The binder covers one helix of the target and the strand that follows it. This surface is crowded with positive charge, broken by a pair of acidic residues and a greasy patch around a phenylalanine. The target is a YCII-related domain-containing protein from Nonomuraea polychroma, and the binder is a 77-residue, three-helix minibinder.

Target sequence: MGSVNMRYVLLYCGGDDAEPMNDETRDLLDRWFAKYHSNIVHSRRLKPAETATTVDVSFSPDPVMWDRPFATPALSGYIEVEAADLDEVLRMVRTWPGSPTVEIRPIVSASTPSP

Starting binder, the first template: SNFIEDLDKDILVLLKKIRASNDEDKIIDLMVRIAKKLLSAMGIDDEYEEDYIDTQIDMYKALSDKLDELIDEVESR

Predicted starting complex, target first:
Amino acid sequence: MGSVNMRYVLLYCGGDDAEPMNDETRDLLDRWFAKYHSNIVHSRRLKPAETATTVDVSFSPDPVMWDRPFATPALSGYIEVEAADLDEVLRMVRTWPGSPTVEIRPIVSASTPSP
Amino acid sequence: SNFIEDLDKDILVLLKKIRASNDEDKIIDLMVRIAKKLLSAMGIDDEYEEDYIDTQIDMYKALSDKLDELIDEVESR
């Protein structure tokens, strides 16, 4: 059986978006991204949670909107990674120096493995 | 560009350090230092730029590939 890399998204939450990132934390993040560069597919940091608009489209025909994030702690950014399994992703996240909370979610595969 | 020429000198220094060291942490340090110089030369100093992290990651991937290539050339001498 050949090895198959899985895709996961890391949703990092709970940063203080009102304050600039200090140099020490920036250096730790630079090193973390450098260390795991071969696993990382894509990443974006998001603007502060105060800029969020939440829309509930279940209120047809007039969706309802709120100027706030839908979750607490608010999402601060995301990282898409490839890894062999969740254990590899957990080893990466264990040393994450950024915001205090990271949710790991597998990304739906385009194909279903057959036994 | 003048910064690209300075980068070439820095790459030579990195090759010598890699020959003297087989330390993953030192390789990471070197990649971060070079990427910071490249980002600065491109005028991408603002971490709030839309593509900053992806540009940084692309630089690490390219540097890792280049270092592997240059190490192979040095070891074959």

On the target, R26, R31, K35, R44 and R45 supply the positive charge, D27 and D30 the negative, and F33, A34 and I40 the greasy part. The binder met them with helix 2, helix 3 and the loop between. Its D29 paired with R31, its D54 with R44, and its Y60 packed on F33, A34 and H37.

Everything here, structures and outcomes alike, was computed from predicted interfaces; nobody has measured any of it.

## Variant 1: E24A

E24A on the binder: predicted binding far down vs. the template, which stayed as it was. E24 sits on helix 2 and only grazed the target's K35. With alanine, the model gave no pose reliable enough to read contacts from. Losing a negative charge near a lysine may have hurt, though so light a touch hardly explains so large a drop.

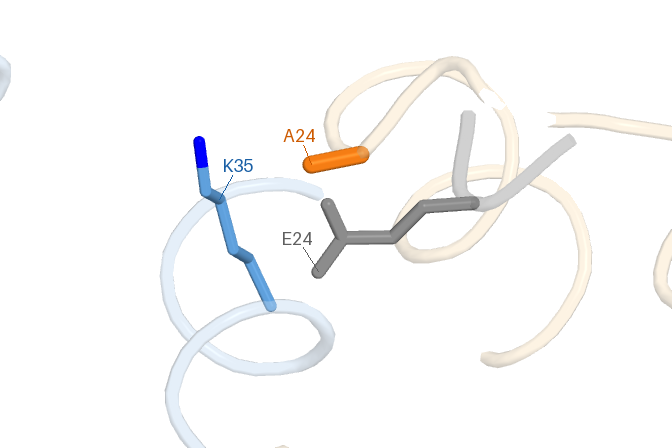
E24A, with the variant laid onto the earlier design's pose: old side chain gray, new one orange, target residue K35 blue. Throughout, dashed lines are the polar contacts of just the one model drawn; the text goes by what most predictions agree on, which may be fewer bonds.

## Variant 2: Y52R

With Y52R applied, binding to the target was presumably much reduced, so the template was kept. Y52, on helix 3, had made slight contact with the target's R26; the arginine made slight contact with D30 instead. Elsewhere, the binder's E47 stopped packing on R26 and D54 stopped packing on H42. A likely reason is that another positive charge suits this arginine-rich area poorly.

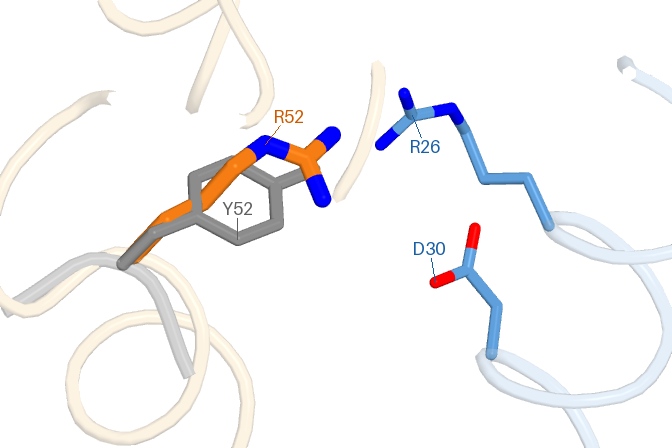
Y52R, shown with target residues R26 and D30.

## Variant 3: I57T

Binding verdict, I57T in the binder: much worsened, by prediction, and not carried forward. I57 lies on helix 3, where it packed on the target's F33 and I40. The threonine variant had no dependable modelled interface. Threonine is more polar than isoleucine, which probably suits this greasy patch less well.

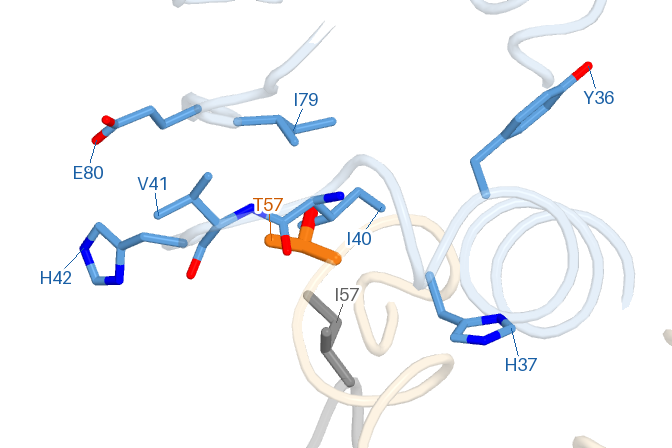
I57T, with the variant laid onto the earlier design's pose, near target residues Y36, H37, I40, V41, H42, I79 and E80.

## Variant 4: E47T

E47T on the binder: predicted binding flat vs. the template, which was kept. E47, in the loop, had paired with the target's R26 and R45 and packed on R26. The threonine held no lasting contact, but the neighboring binder residue D46 formed a salt bridge with R26. That replacement charge pair may be why the loss cost so little.

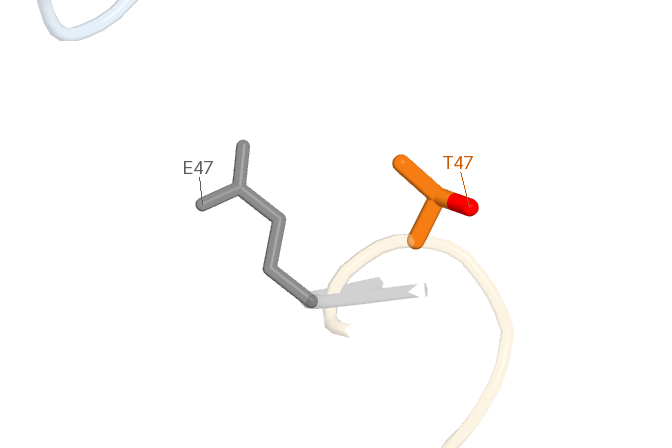
E47T, with the old binder laid onto the new pose; no target residue is close enough to be drawn.

## Variant 5: Y48Q

With Y48Q applied, binding to the target was presumably reduced by a wide margin, and the template didn't change. Y48 is a loop residue whose ring packed on the target's R45. For glutamine, the prediction was too uncertain to show what replaced that contact. Glutamine has no aromatic ring to lay against the arginine, which is a plausible cause.

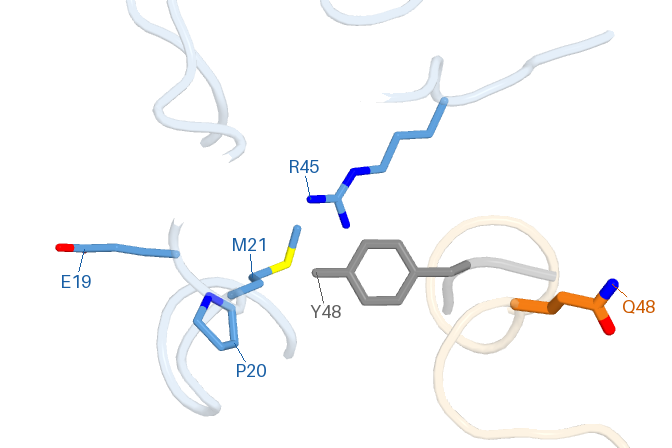
Y48Q, with the variant laid onto the earlier design's pose, near target residues E19, P20, M21 and R45.

## Variant 6: E50R

Binding verdict, E50R in the binder: far worse, as predicted, so the edit was dropped. E50 sits in the loop, and its backbone hydrogen-bonded to the target's R44. The variant produced no trustworthy pose. The edit swapped a negative side chain for a positive one beside R44, so charge repulsion is the likely problem.

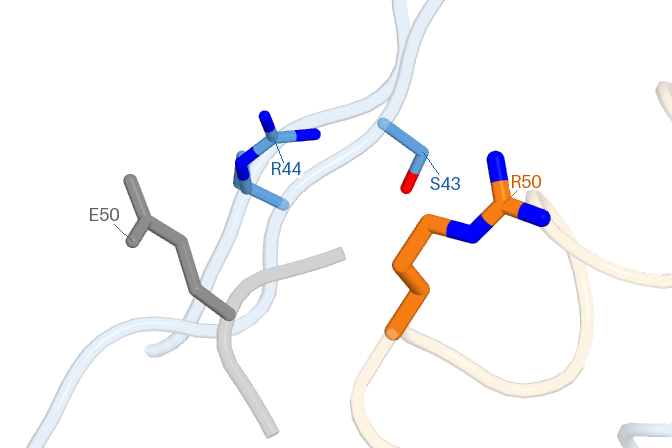
E50R, with the variant laid onto the earlier design's pose, near target residues S43 and R44.

## Variant 7: I57Y

I57Y on the binder: predicted binding far down vs. the template, which still carried isoleucine. This was the helix 3 position that packed on the target's F33 and I40. With tyrosine there, the model couldn't place the complex with confidence. Tyrosine is much larger than isoleucine and may simply not have fitted.

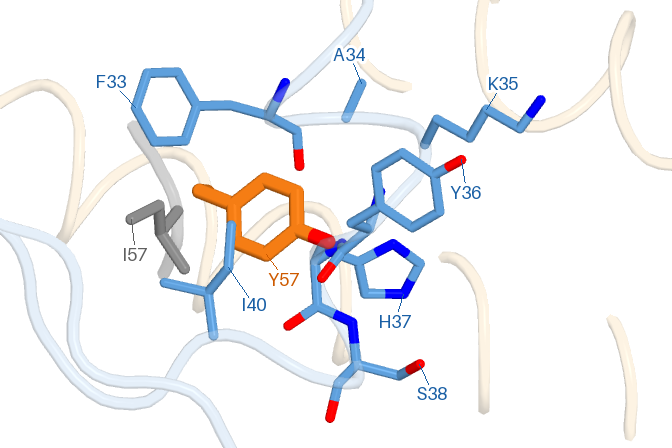
I57Y, with the variant laid onto the earlier design's pose, near target residues F33, A34, K35, Y36, H37, S38 and I40.

## Variant 8: E50W

With E50W applied, binding to the target was presumably cut sharply, and the template stayed put. The loop residue E50 had its backbone hydrogen bond to the target's R44, and no reliable contacts could be read for the tryptophan. Like the arginine edit here, this one removed a negative charge next to R44, which fits the result.

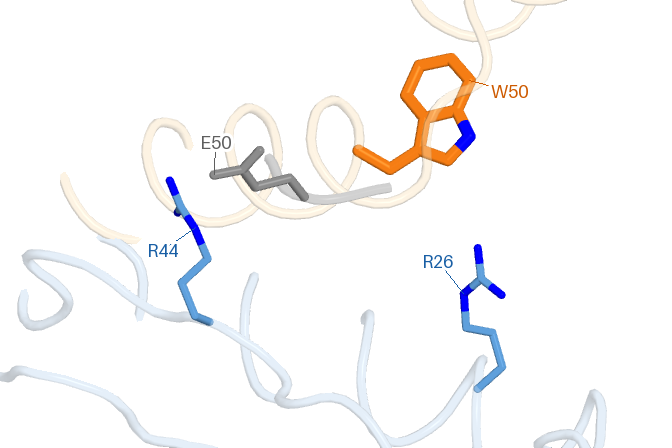
E50W, with the variant laid onto the earlier design's pose, near target residues R26 and R44.

## Variant 9: Y52F

Binding verdict, Y52F in the binder: much worsened, again a prediction, and not kept. The edit removed only a hydroxyl from a helix 3 residue that lightly touched the target's R26. The modelled interface was not dependable. The ring was retained, so the hydroxyl may matter, but the contacts don't show how.

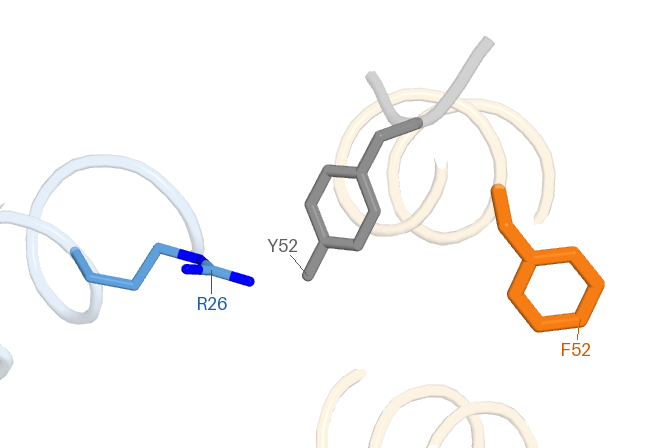
Y52F, with the variant laid onto the earlier design's pose, near target residue R26.

## Variant 10: K36N

K36N on the binder: predicted binding far down vs. the template, which was left alone. K36, on helix 2, formed salt bridges with the target's D27 and D30. The asparagine variant gave no pose worth interpreting. Asparagine is shorter and uncharged, so it probably couldn't replace the lysine's hold on those acids.

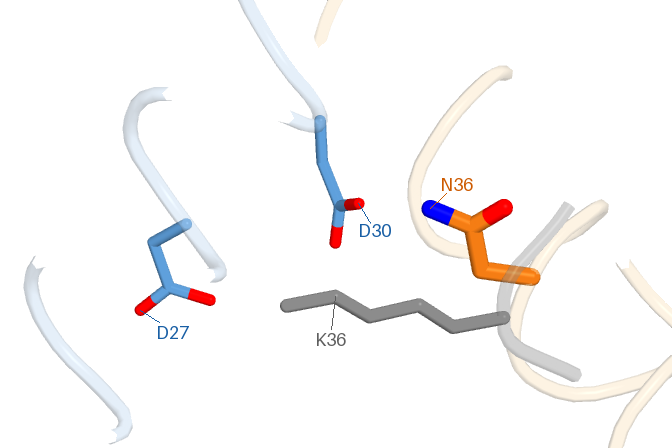
K36N, with the variant laid onto the earlier design's pose, near target residues D27 and D30.

## Variant 11: K17Q

With K17Q applied, binding to the target was presumably enhanced, and this variant became the new template. Residue 17 is on helix 1 and had no lasting contact with the target either before or after the edit. The one listed change was a loss: the binder's K36 no longer paired with D30. The contacts don't explain the gain.

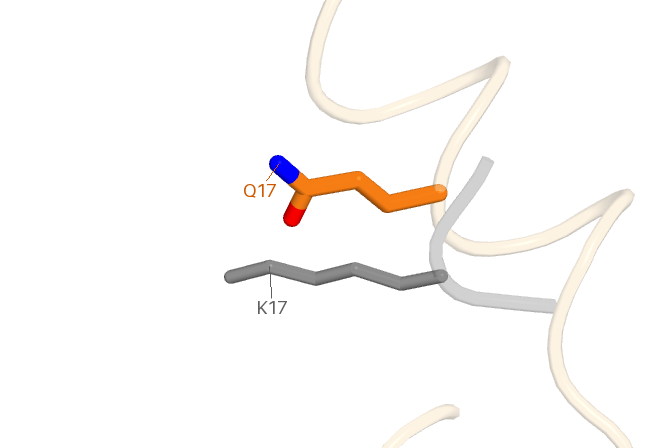
K17Q on helix 1; no target residue is close enough to be drawn.

## Variant 12: M31W

Binding verdict, M31W in the binder: far worse by prediction, so the K17Q template stood. M31, on helix 2, packed on the target's A34. The tryptophan variant had no confidently modelled contacts. Tryptophan is much bulkier than methionine, and crowding against the helix is a reasonable guess.

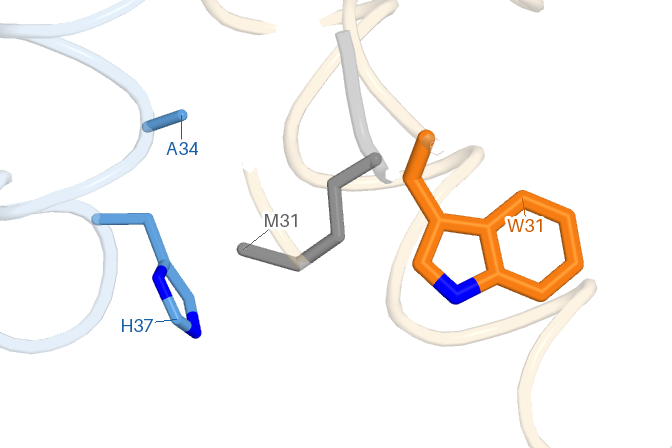
M31W, shown with target residues A34 and H37.

## Variant 13: E47R

E47R on the binder: predicted binding far down vs. the template, so it was discarded. In this template, the loop residue E47 paired with the target's R26; the arginine kept no stable contact. K36 regained its salt bridge with D30, but M31 stopped packing on A34 and S64 lost its hydrogen bond to H37. Threonine had been tolerated here, so the likely trouble is the added positive charge near R26 and R45, more than the missing acid.

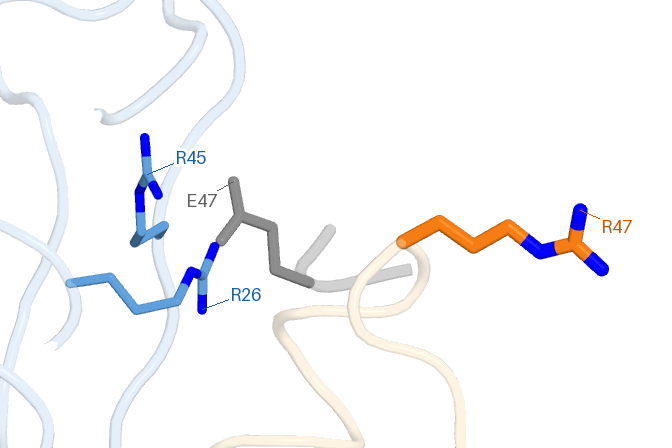
E47R, shown with target residues R26 and R45.

## Variant 14: I57V

With I57V applied, binding to the target was presumably improved, and the template now carried K17Q and I57V. Isoleucine had packed on the target's F33 and I40; valine packed on both and on H37 as well. Valine stays greasy but is slightly smaller, which seems to suit this spot better than polar threonine or bulky tyrosine.

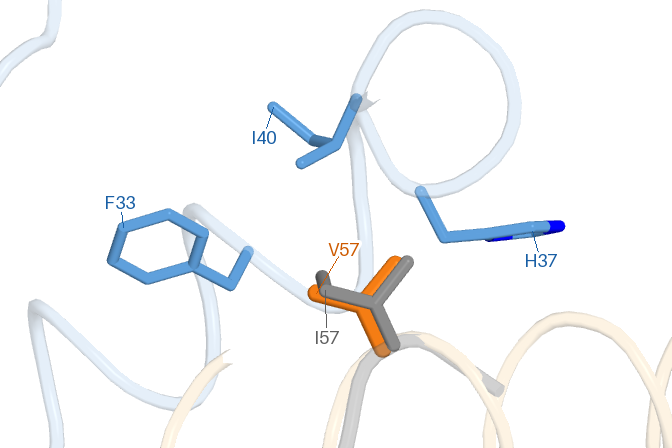
I57V, shown with target residues F33, H37 and I40.

## Variant 15: K36Q

Binding verdict, K36Q in the binder: steady, as predicted, and the template was retained. The lysine's salt bridges with the target's D27 and D30 gave way to a hydrogen bond from glutamine to D30. In the loop, D46 gained a salt bridge with R45 while E47 lost its own with R26. Glutamine is longer than asparagine, which may be why it could still serve here.

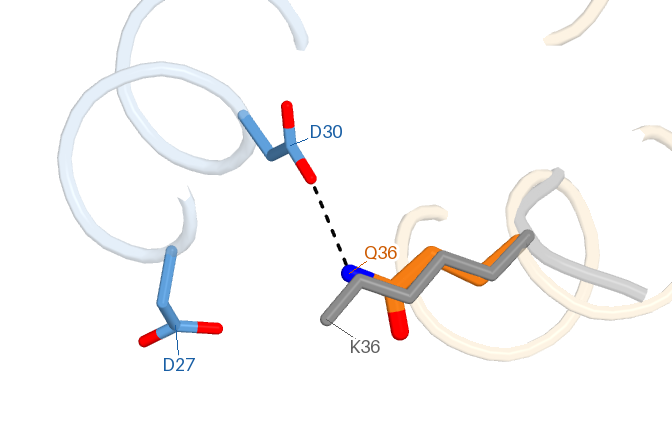
K36Q, shown with target residues D27 and D30.

## Variant 16: E50N

E50N on the binder: predicted binding far down vs. the template, which remained in place. The contacts alone looked healthy: the backbone hydrogen bond to the target's R44 survived, and the asparagine also packed on R44. What went missing was the negative charge, as in both earlier edits at this loop position, and that is the likeliest reason.

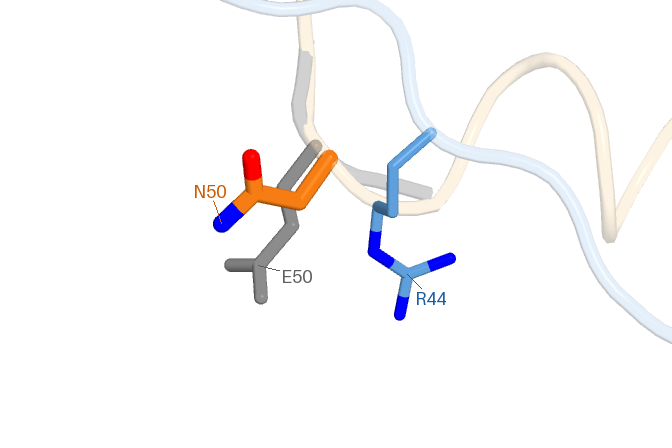
E50N, shown with target residue R44.

## Variant 17: I53Q

With I53Q applied, binding to the target was presumably reduced, a plain drop rather than a collapse, and the template was kept. I53, on helix 3, packed on the target's F33 and S43; glutamine held on to F33 only. The binder's D54 gained a hydrogen bond to S43, which evidently didn't compensate. A polar side chain is probably a poorer partner for F33.

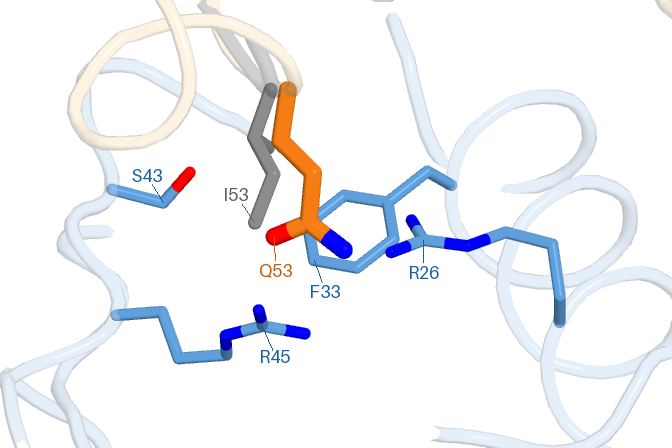
I53Q, shown with target residues R26, F33, S43 and R45.

## Where the design ended up

The best design was the starting binder plus K17Q and I57V, predicted to bind far better than the start, with a confidently modelled interface.

Final binder: SNFIEDLDKDILVLLKQIRASNDEDKIIDLMVRIAKKLLSAMGIDDEYEEDYIDTQVDMYKALSDKLDELIDEVESR

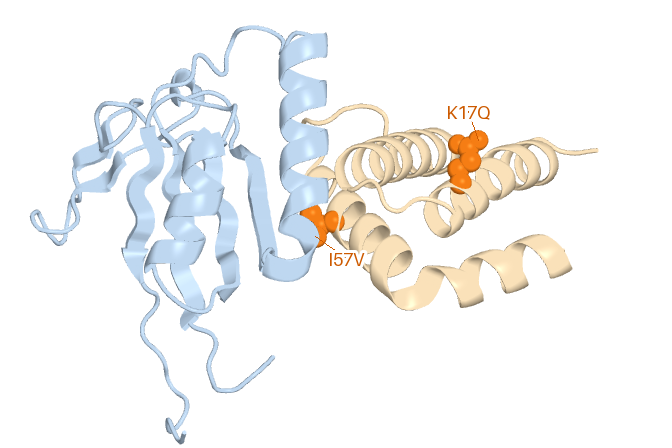
The whole final complex, target pale blue and binder pale orange, with the side chains that differ from the start as orange spheres.

## What this target wants from a binder

The predictions favor a greasy center on helix 3. Position 57 wants a compact, nonpolar side chain against F33, I40 and H37: valine did better than isoleucine, while threonine and tyrosine did far worse. Position 53 also looks best greasy, and on helix 2, position 31 is better with methionine than with tryptophan.

Around that center, charge matters. Keep glutamate at 50, since arginine, tryptophan and asparagine all failed there by prediction, even with the backbone hydrogen bond intact. Position 47 is more forgiving: threonine held level, but arginine did not. Facing D27 and D30, position 36 accepts lysine or glutamine, but not the shorter asparagine.

Keep the tyrosines at 48 and 52 and the glutamate at 24, though the contacts explain 52 and 24 poorly. D29, D54 and Y60 make sensible-looking contacts but were never varied, so their importance is untested. K17Q helped from outside the interface, for reasons the contacts don't reveal.

Above all, avoid adding positive charge near R26, R44 and R45, and avoid polar or oversized side chains against the greasy patch.